A nanobody against a phage tail tube protein

The starting design was a nanobody modelled against a phage tail tube protein, lying mainly across the target's strands. The structures and all effects on binding described here came from prediction, not from experiment.

Target sequence: MEILNIDGTALPAPSAYKVQLSDLDSSGTGRTEDGVLVRERVRGGVAKISVGWAALSTADCAKVLNATAPDSMTVQYFFGGVRTAKMYAGDRTADLKAARDGQAVWEVAVNLIEF

Starting nanobody: QVQLQESGGGLVQPGGSLRLSCAASGSDFSENSLGWYRQAPGKQREQVATIFDFGPPVYADSVKGRFTISRDNAKNTVYLQMNSLKPEDTAVYYCNAYRIDSDADISSSWGQGTQVTVSS

Backbone model:
């Protein structure tokens, strides 16, 4: 099952995968001249994906880092079904855990944040 | 920090079966994703199977239909049932417990590995 696709590229299967959905409300809640409270929801269901890979090859590490490098991405992800959103990468880490016989083990973590 | 101990490896003939176990201790196991990885000499470590705290397991294409991952949270144990074993399944098998929070903070623990050898 492909959980995460960025700009048409399927990423390696993750080791951990978390999706948060949040509502975005206007900070400018106020009252009219008649005293009526105006509250405005800007958007519902704004997504944040935290995804990690415990052991990637160097090639797959590069694939993940390259896919998440653009300022904006079209991300297909799974959360109760396939969803699609425009996102940017927040924090990205790649940590070399082992290098032996020319074979590296990379631990990678990425946050993806919906616009 | 989760501490992990693998068991159940050994020598088996092609077509045989083995069941690997990975027992966890030292902290809360139920919120971790659990996985089996393998590494043969001269090859990259590869994901074999992962079981999340939600949703169905994920398998490498090379093992689909032959291997089954399962977890028993009451016993803090993850299992890998390996059927129809082939010589190319020969590797050291590692258990991993992995958790990521909403800020992409990682907790990752590896076992020491258990050898599986498939040979006539």
């Amino acid at each position: 099952m492909e959980i995460l696709n960025i700009d048409g590229t399927a990423l390696p299967a993750p080791s951990a995968y978390k999706v948060q959905l949040s509502d975005l409300d206007s900070s400018g809640t106020g009252r009219t001249e008649d005293g009526v409270l105006v509250r405005e929801r800007v958007r519902g269901g704004v997504a944040k994906i935290s995804v990690g890979w415990a052991a990637l090859s160097t090639a797959d590490c590069a694939k993940v880092l390259n896919a998440t490098a653009p300022d904006s991405m079209t991300v297909q992800y799974f959360f109760g079904g396939v969803r699609t959103a425009k996102m940017y990468a927040g924090d990205r880490t790649a940590d070399l855990k082992a290098a032996r016989d020319g074979q590296a083990v990379w631990e990678v973590a990425v946050n993806l944040i919906e616009f | 920090q989760v501490q992990l101990q693998e068991s159940g490896g050994g020598l088996v003939q092609p077509g045989g079966s083995l069941r690997l176990s990975c027992a966890a201790s030292g902290s809360d196991f139920s919120e971790n994703s659990l996985g089996w990885y393998r590494q043969a000499p001269g090859k990259q470590r590869e994901q074999v199977a992962t079981i999340f705290d939600f949703g169905p397991p994920v398998y490498a294409d090379s093992v689909k239909g032959r291997f089954t991952i399962s977890r028993d949270n009451a016993k803090n144990t993850v299992y890998l049932q390996m059927n129809s074993l082939k010589p190319e399944d020969t590797a050291v098998y590692y258990c991993n417990a992995y958790r990521i929070d909403s800020d992409a903070d990682i907790s990752s623990s590896w076992g020491q590995g258990t050898q599986v050898t498939v040979s006539s």

Numbering runs sequentially along each chain, not by an antibody scheme. In CDR3, Tyr98 lay over the target's Ser15, Ala16, Gly52 to Ala54 and Glu107, Ile100 rested on its Ala16, Ser50 and Val51, and Asp103 paired with its Lys48. The CDR2 residues Phe52, Phe54 and Pro56 covered the target's N-terminal region. From the framework, Tyr37 hydrogen-bonded to target Ser15, and Trp110 lay against target Ala54 and Ala55. Each mutant of the nanobody was made from, and compared with, the best design up to then, called the working design.

1. With Pro56→Gly in CDR2, the mutant was predicted to bind about as well as the starting design. Proline had touched the target's Met1, whereas glycine made no lasting contact, so that touch seemed to contribute little. The mutation was not kept.

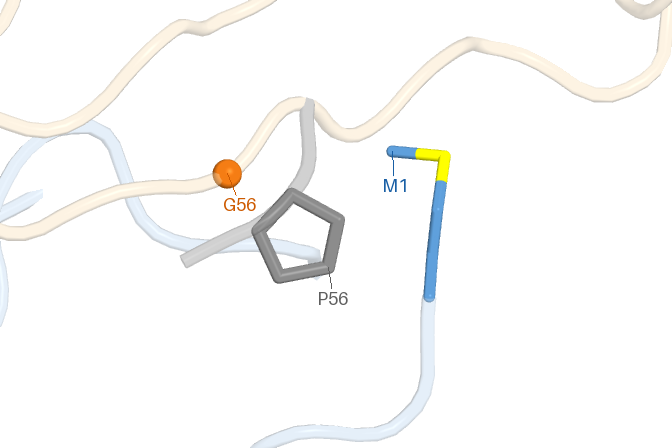
Pro56→Gly beside target Met1, with the old side chain gray, the new one orange and target residues blue. Dashes in these pictures mark polar contacts in a single prediction; the text goes by what most predictions agree on, which may be fewer bonds.

2. For predicted binding, Asp103→Ser in CDR3 was neutral. The salt bridge to target Lys48 disappeared, as did backbone hydrogen bonds from the binder's Asp101 and Ser102 to target Ser50. Water competes well for surface charges, which may explain why the ion pair was dispensable. The working design stayed unchanged.

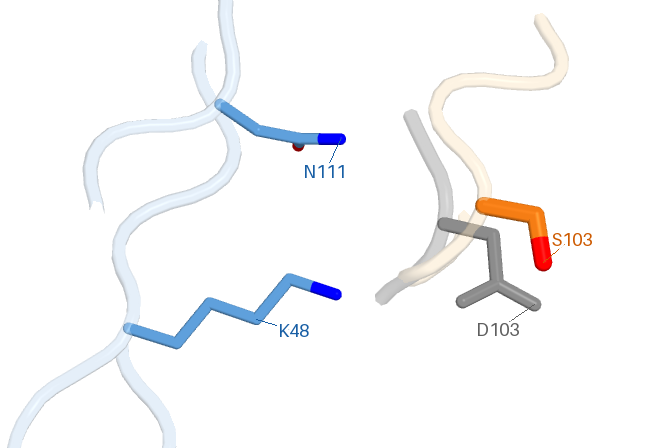
Asp103→Ser with target Lys48 and Asn111.

3. With Thr50→Lys and Val58→Thr in CDR2 and Tyr98→Asp in CDR3, predicted binding came out far weaker. No reliable pose emerged. Thr50 and Val58 had only grazed the target, but Tyr98 had covered a broad patch including target Glu107. Aspartate might have repelled that carboxylate, though the three effects could not be separated. The mutant was dropped.

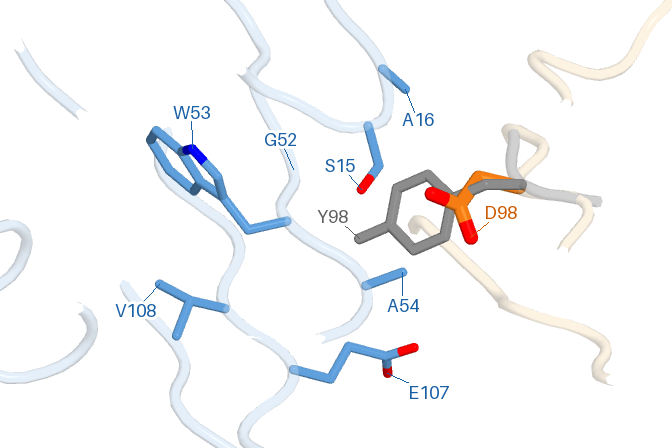
Tyr98→Asp laid onto the earlier pose, near target Ser15, Ala16, Trp53 and Glu107.

4. Ile106→Thr in CDR3 tightened the predicted hold on the target. Isoleucine had lain against target Glu107 and Ala109; threonine instead hydrogen-bonded to Glu107. The binder's Tyr98 also bonded to that glutamate while leaving target Trp53, and its Phe52 reached target Ser15. Hydroxyl partners for the carboxylate plausibly helped in this setting. The mutant became the working design.

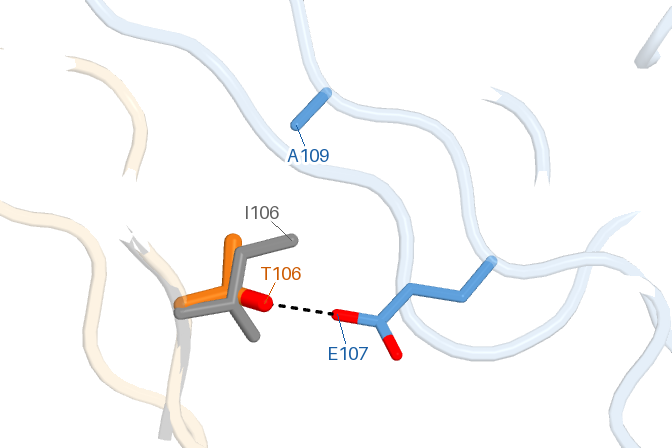
Ile106→Thr with target Glu107 and Ala109.

5. Phe52→Arg in CDR2, with Ser102→Arg and Ser108→Arg in CDR3, yielded a binder predicted to grip far less firmly. It moved to a different pose, in which Arg52 bonded to the backbone of target Asp71, Arg102 paired with target Asp91, and Arg108 bonded to the backbone of target Glu114. These contacts apparently could not replace the original fit, including Phe52's cover of target Ile3 and Pro14 to Ala16. None of the arginines was kept.

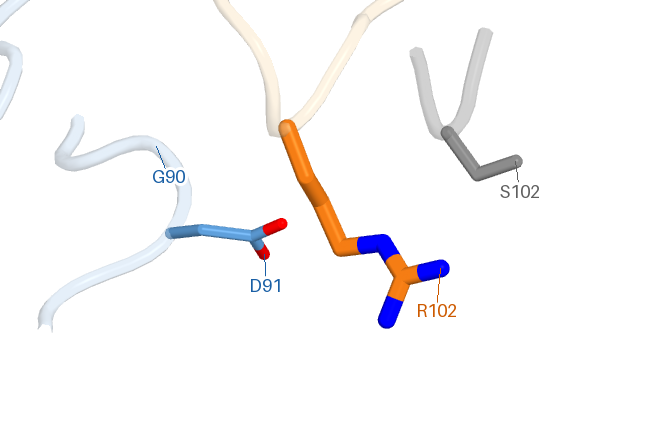
Ser102→Arg with target Gly90 and Asp91, the old binder laid onto the new pose.

6. Carrying Thr50→Asp and Tyr98→Thr, the nanobody was expected to bind far worse, and could not be placed with confidence. Thr50 had rested on target Ser15, and Tyr98 had bonded to target Glu107. Burying a charge at position 50 could have been costly, but the loss of the ring confounded that reading. The mutant was discarded.

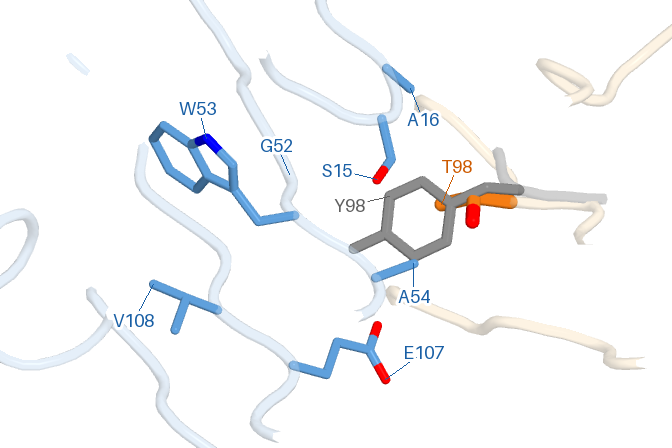
Tyr98→Thr laid onto the earlier pose, near target Ser15, Gly52, Ala54 and Glu107.

7. Taken together, Phe52→Ile, Tyr98→His and Ser102→Leu were neutral in the prediction. Ile52 only brushed the surface that phenylalanine had covered. His98 retained much of the tyrosine's packing and hydrogen-bonded to target Ser15 instead of Glu107. Leu102 preserved the backbone bonds to target Lys48 and Ser50 and added contact with target Lys18 and Gln20. Gains and losses may have cancelled, and the working design stood.

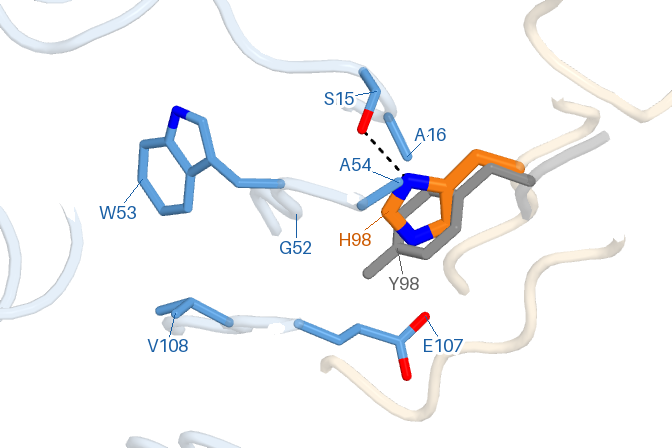
Tyr98→His with target Ser15, Ala16, Gly52, Trp53, Ala54 and Glu107.

8. With Tyr98→Phe, Ile100→Leu and Ala104→Phe, all in CDR3, modelled binding came out far weaker. There was no dependable pose. The mutations removed the hydroxyl that had bonded to target Glu107, reshaped the side chain on target Val51, and put a ring where alanine had skimmed target Ala109 to Asn111. Any of these might have been responsible, and none was retained.

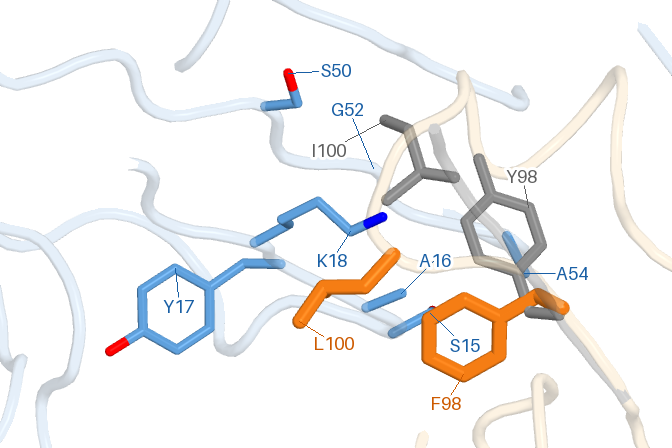
Ile100→Leu and Tyr98→Phe laid onto the earlier pose, near target Ala16, Tyr17, Ser50 and Gly52.

9. Ser33→Met in CDR1 greatly loosened the predicted hold, leaving no trustworthy pose. Serine had sat against target Ala16. Since this was the only mutation, the result suggested too little room there for a long side chain. Ser33 was retained.

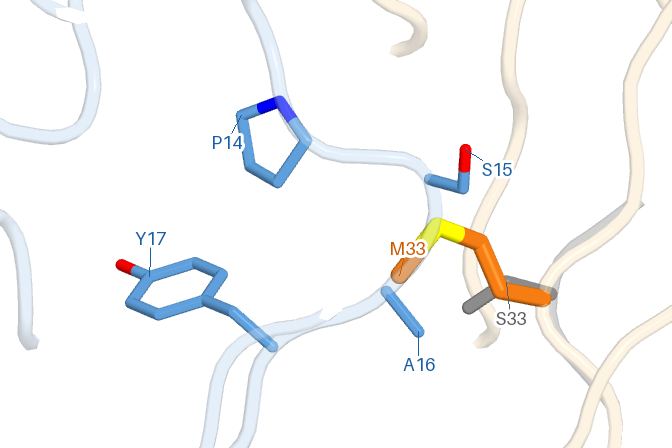
Ser33→Met laid onto the earlier pose, near target Pro14, Ser15, Ala16 and Tyr17.

10. Ser33→Asn, Phe54→Leu and Tyr98→Arg yielded a mutant expected to grip far less firmly. Its placement was uncertain. It had a larger residue facing target Ala16, no ring against target Tyr17, and a long cation in place of the broadly packed tyrosine. Crowding at position 33 would fit the methionine result, but was not isolated here. The mutant was set aside.

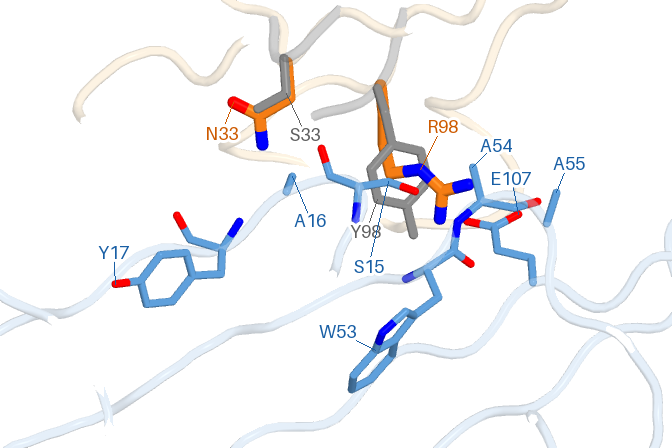
Tyr98→Arg and Ser33→Asn laid onto the earlier pose, near target Ser15, Ala16, Trp53 and Glu107.

11. With Ile100→Met in place, the nanobody was predicted to bind worse. Methionine touched the same target residues, Ala16, Ser50 and Val51, but the binder lost its backbone bonds to target Ser50 and the bond from Thr106 to target Glu107. Isoleucine, branched at the β-carbon and less flexible, may have braced CDR3 better against the strands. It was kept.

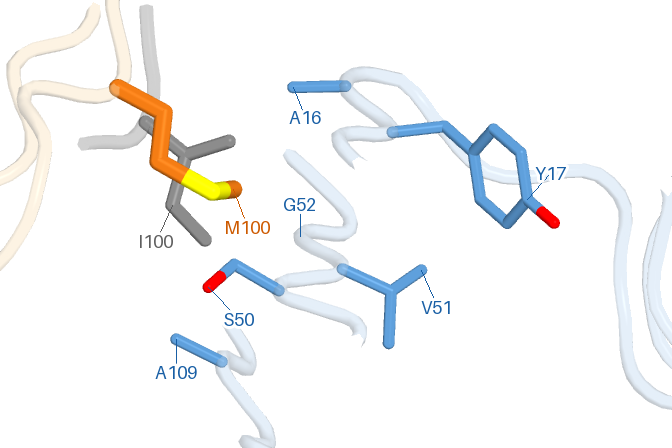
Ile100→Met with target Ala16, Tyr17, Ser50 and Val51.

12. For computed binding, Ser33→Leu with Ser102→Asn was strongly detrimental, and no convincing complex formed. Ser102 had bonded to target Lys48 and Ser50 through its backbone, and had done so as leucine too. Added bulk against target Ala16 at position 33 was therefore the likelier cause. Neither mutation went forward.

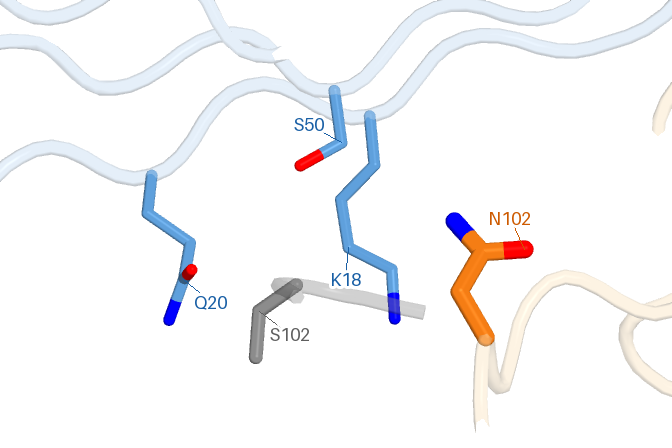
Ser102→Asn laid onto the earlier pose, near target Lys18, Gln20 and Ser50.

13. With Phe52→Tyr and Tyr98→Ala, predicted binding came out stronger. Tyr52 stayed on target Ile3 and Pro14 and added a hydrogen bond to the Pro14 backbone, which the binder's Gln47 ceased to make. Ala98 touched only target Ser15. The binder's Phe54 reached target Phe78, and its Gly42 and Gln44 made backbone bonds to target Gln103. The smaller residue may have let the nanobody settle differently, although neither mutation could be credited alone. Both entered the working design.

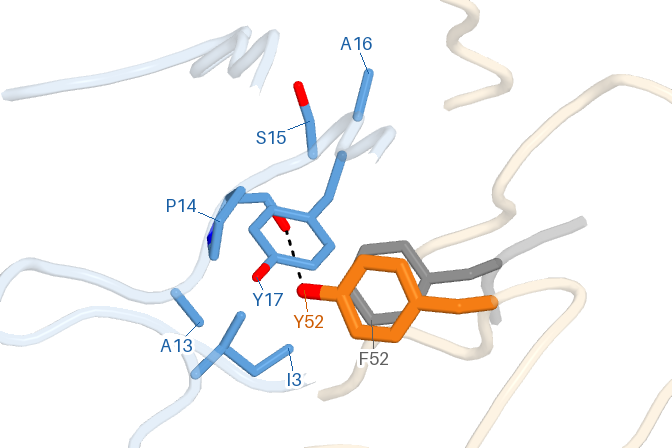
Phe52→Tyr with target Ile3, Pro14, Ser15, Ala16 and Tyr17.

14. Ala104→Pro in CDR3 made the modelled hold far looser, with no credible pose. Alanine had made only glancing contact with target Ser50, Ala109 and Asn111, so lost packing explained little. Proline restricts the backbone and lacks an amide hydrogen, and it may have distorted the loop. Alanine stayed.

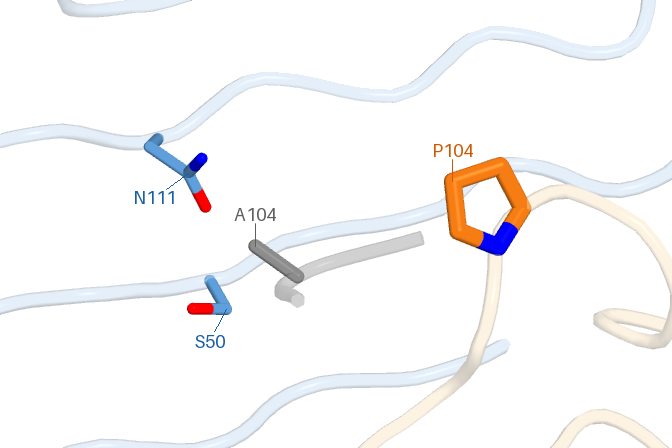
Ala104→Pro laid onto the earlier pose, near target Ser50 and Asn111.

15. Pro56→Leu, Val58→Asn and Thr106→Leu yielded a binder predicted to grip more firmly. Leu56 lay on target Met1 and Phe78, as proline had. Asn58 exchanged valine's packing on target Ile3 and Ala13 for a hydrogen bond to the Met1 backbone. Thr106 had by then been touching only target Gly52, and leucine also reached Glu107. Hydrogen bonds returned from the binder's Tyr37, Asp101 and Ser102 to target Ser15, Ser50 and Lys48, respectively. The individual contributions were unresolved, and all three mutations were carried forward.

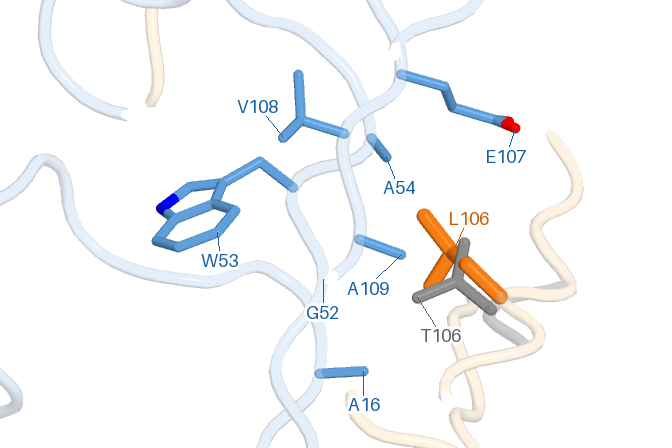
Thr106→Leu with target Gly52, Trp53, Glu107 and Ala109.

16. Bearing Tyr52→Val, Ile100→Leu and Leu106→Val, the mutant was expected to bind far worse. Val52 lost the packing on target Ile3 and Pro14 and the backbone bond, scarcely reaching target Tyr17. Leu100 and Val106 kept their predecessors' partners, but the binder's backbone bonds to target Lys48, Ser50 from CDR3 and to Gln103 from Gly42 lapsed. Losing the tyrosine was the most visible damage, though perhaps not the only cause. The working design was unchanged.

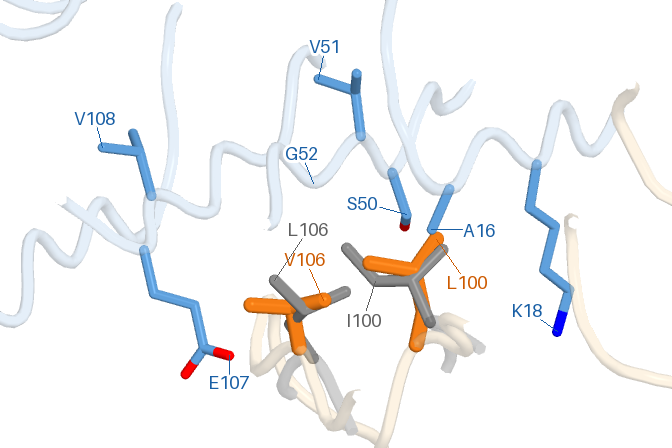
Ile100→Leu and Leu106→Val with target Ala16, Ser50, Val51, Gly52 and Glu107.

17. Tyr52→Phe with Ala104→Pro was strongly detrimental to predicted binding. No pose could be assigned reliably. Phenylalanine lacked the hydroxyl for bonding to target Pro14, and proline replaced an alanine now resting on target Ala109 and Val110. Proline alone had already had this effect, so the mutant said little about the hydroxyl's value. It was not adopted.

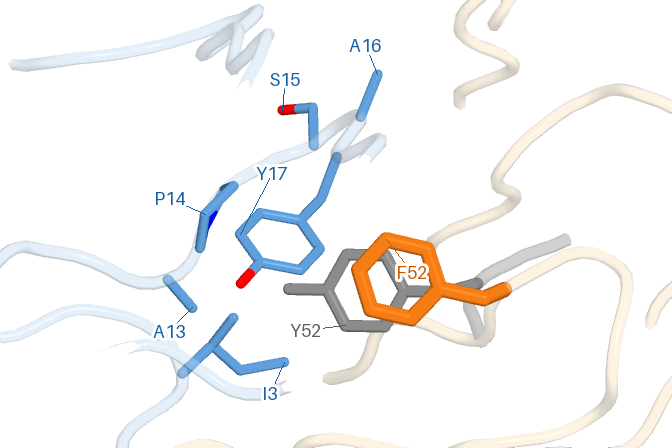
Tyr52→Phe laid onto the earlier pose, near target Ile3, Pro14 and Tyr17.

18. With Ser33→Ile, Tyr52→Asn and Asn58→Phe, computed binding came out far weaker. Ile33 pressed on target Ser15 and Ala16, Asn52 kept no stable contact, and Phe58 traded the bond to the target's Met1 backbone for packing on Met1 and Ala13. The binder's Phe54 lost target Tyr17 and Phe78, and its Leu56 lost Met1. Bulk at position 33 and the missing ring at 52 could both have unseated CDR2. The mutant was dropped.

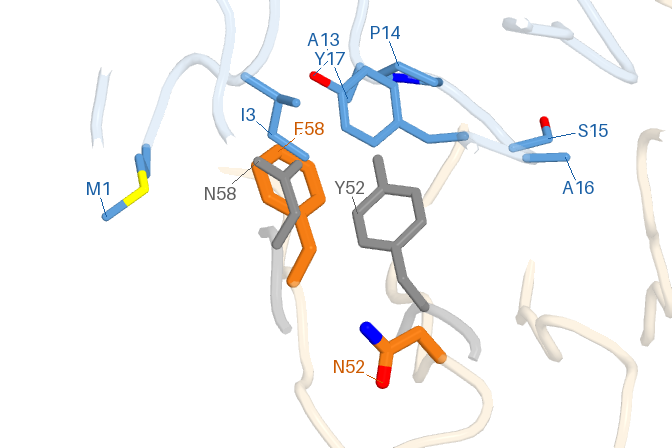
Tyr52→Asn and Asn58→Phe with target Met1, Ile3, Ala13, Pro14 and Tyr17.

The best design was mutant 15, which differed from the start by Phe52→Tyr, Pro56→Leu, Val58→Asn, Tyr98→Ala and Ile106→Leu. Its interface was modelled with confidence, and it was predicted to bind far better than the starting nanobody.

Final nanobody: QVQLQESGGGLVQPGGSLRLSCAASGSDFSENSLGWYRQAPGKQREQVATIYDFGLPNYADSVKGRFTISRDNAKNTVYLQMNSLKPEDTAVYYCNAARIDSDADLSSSWGQGTQVTVSS

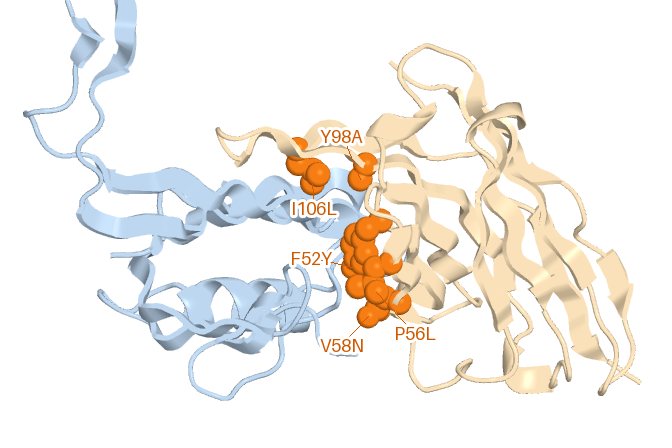
The final complex, with the target pale blue, the binder pale orange and the side chains that differ from the start as orange spheres.

Over the target's N-terminal region, the predictions favored a CDR2 combining nonpolar cover with hydrogen bonds to the target backbone: Tyr52 on Ile3, Pro14 and Tyr17, Phe54 on Tyr17 and Phe78, Leu56 on Met1 and Phe78, and Asn58 bonding to Met1. Along the strands, they favored isoleucine at binder position 100 against target Ala16, Tyr17, Ser50 and Val51, with the backbone of the next two residues bonded to the target. Near target Gly52 and Glu107, position 106 did well as threonine alongside Tyr98, and later as leucine alongside Ala98. Position 98 needed no ring, at least with Tyr52 present, and the salt bridge from Asp103 was dispensable. The framework's Tyr37, Gln44 and Trp110 supported the interface throughout the best designs' start and finish.

The clearest things to avoid, each predicted from a single mutation, were methionine at position 33, where a small residue seemed necessary, proline at 104 and methionine at 100. Charged residues introduced at 50, 52 or 98, and valine or asparagine at 52, also accompanied large predicted losses, but only in combination with other mutations.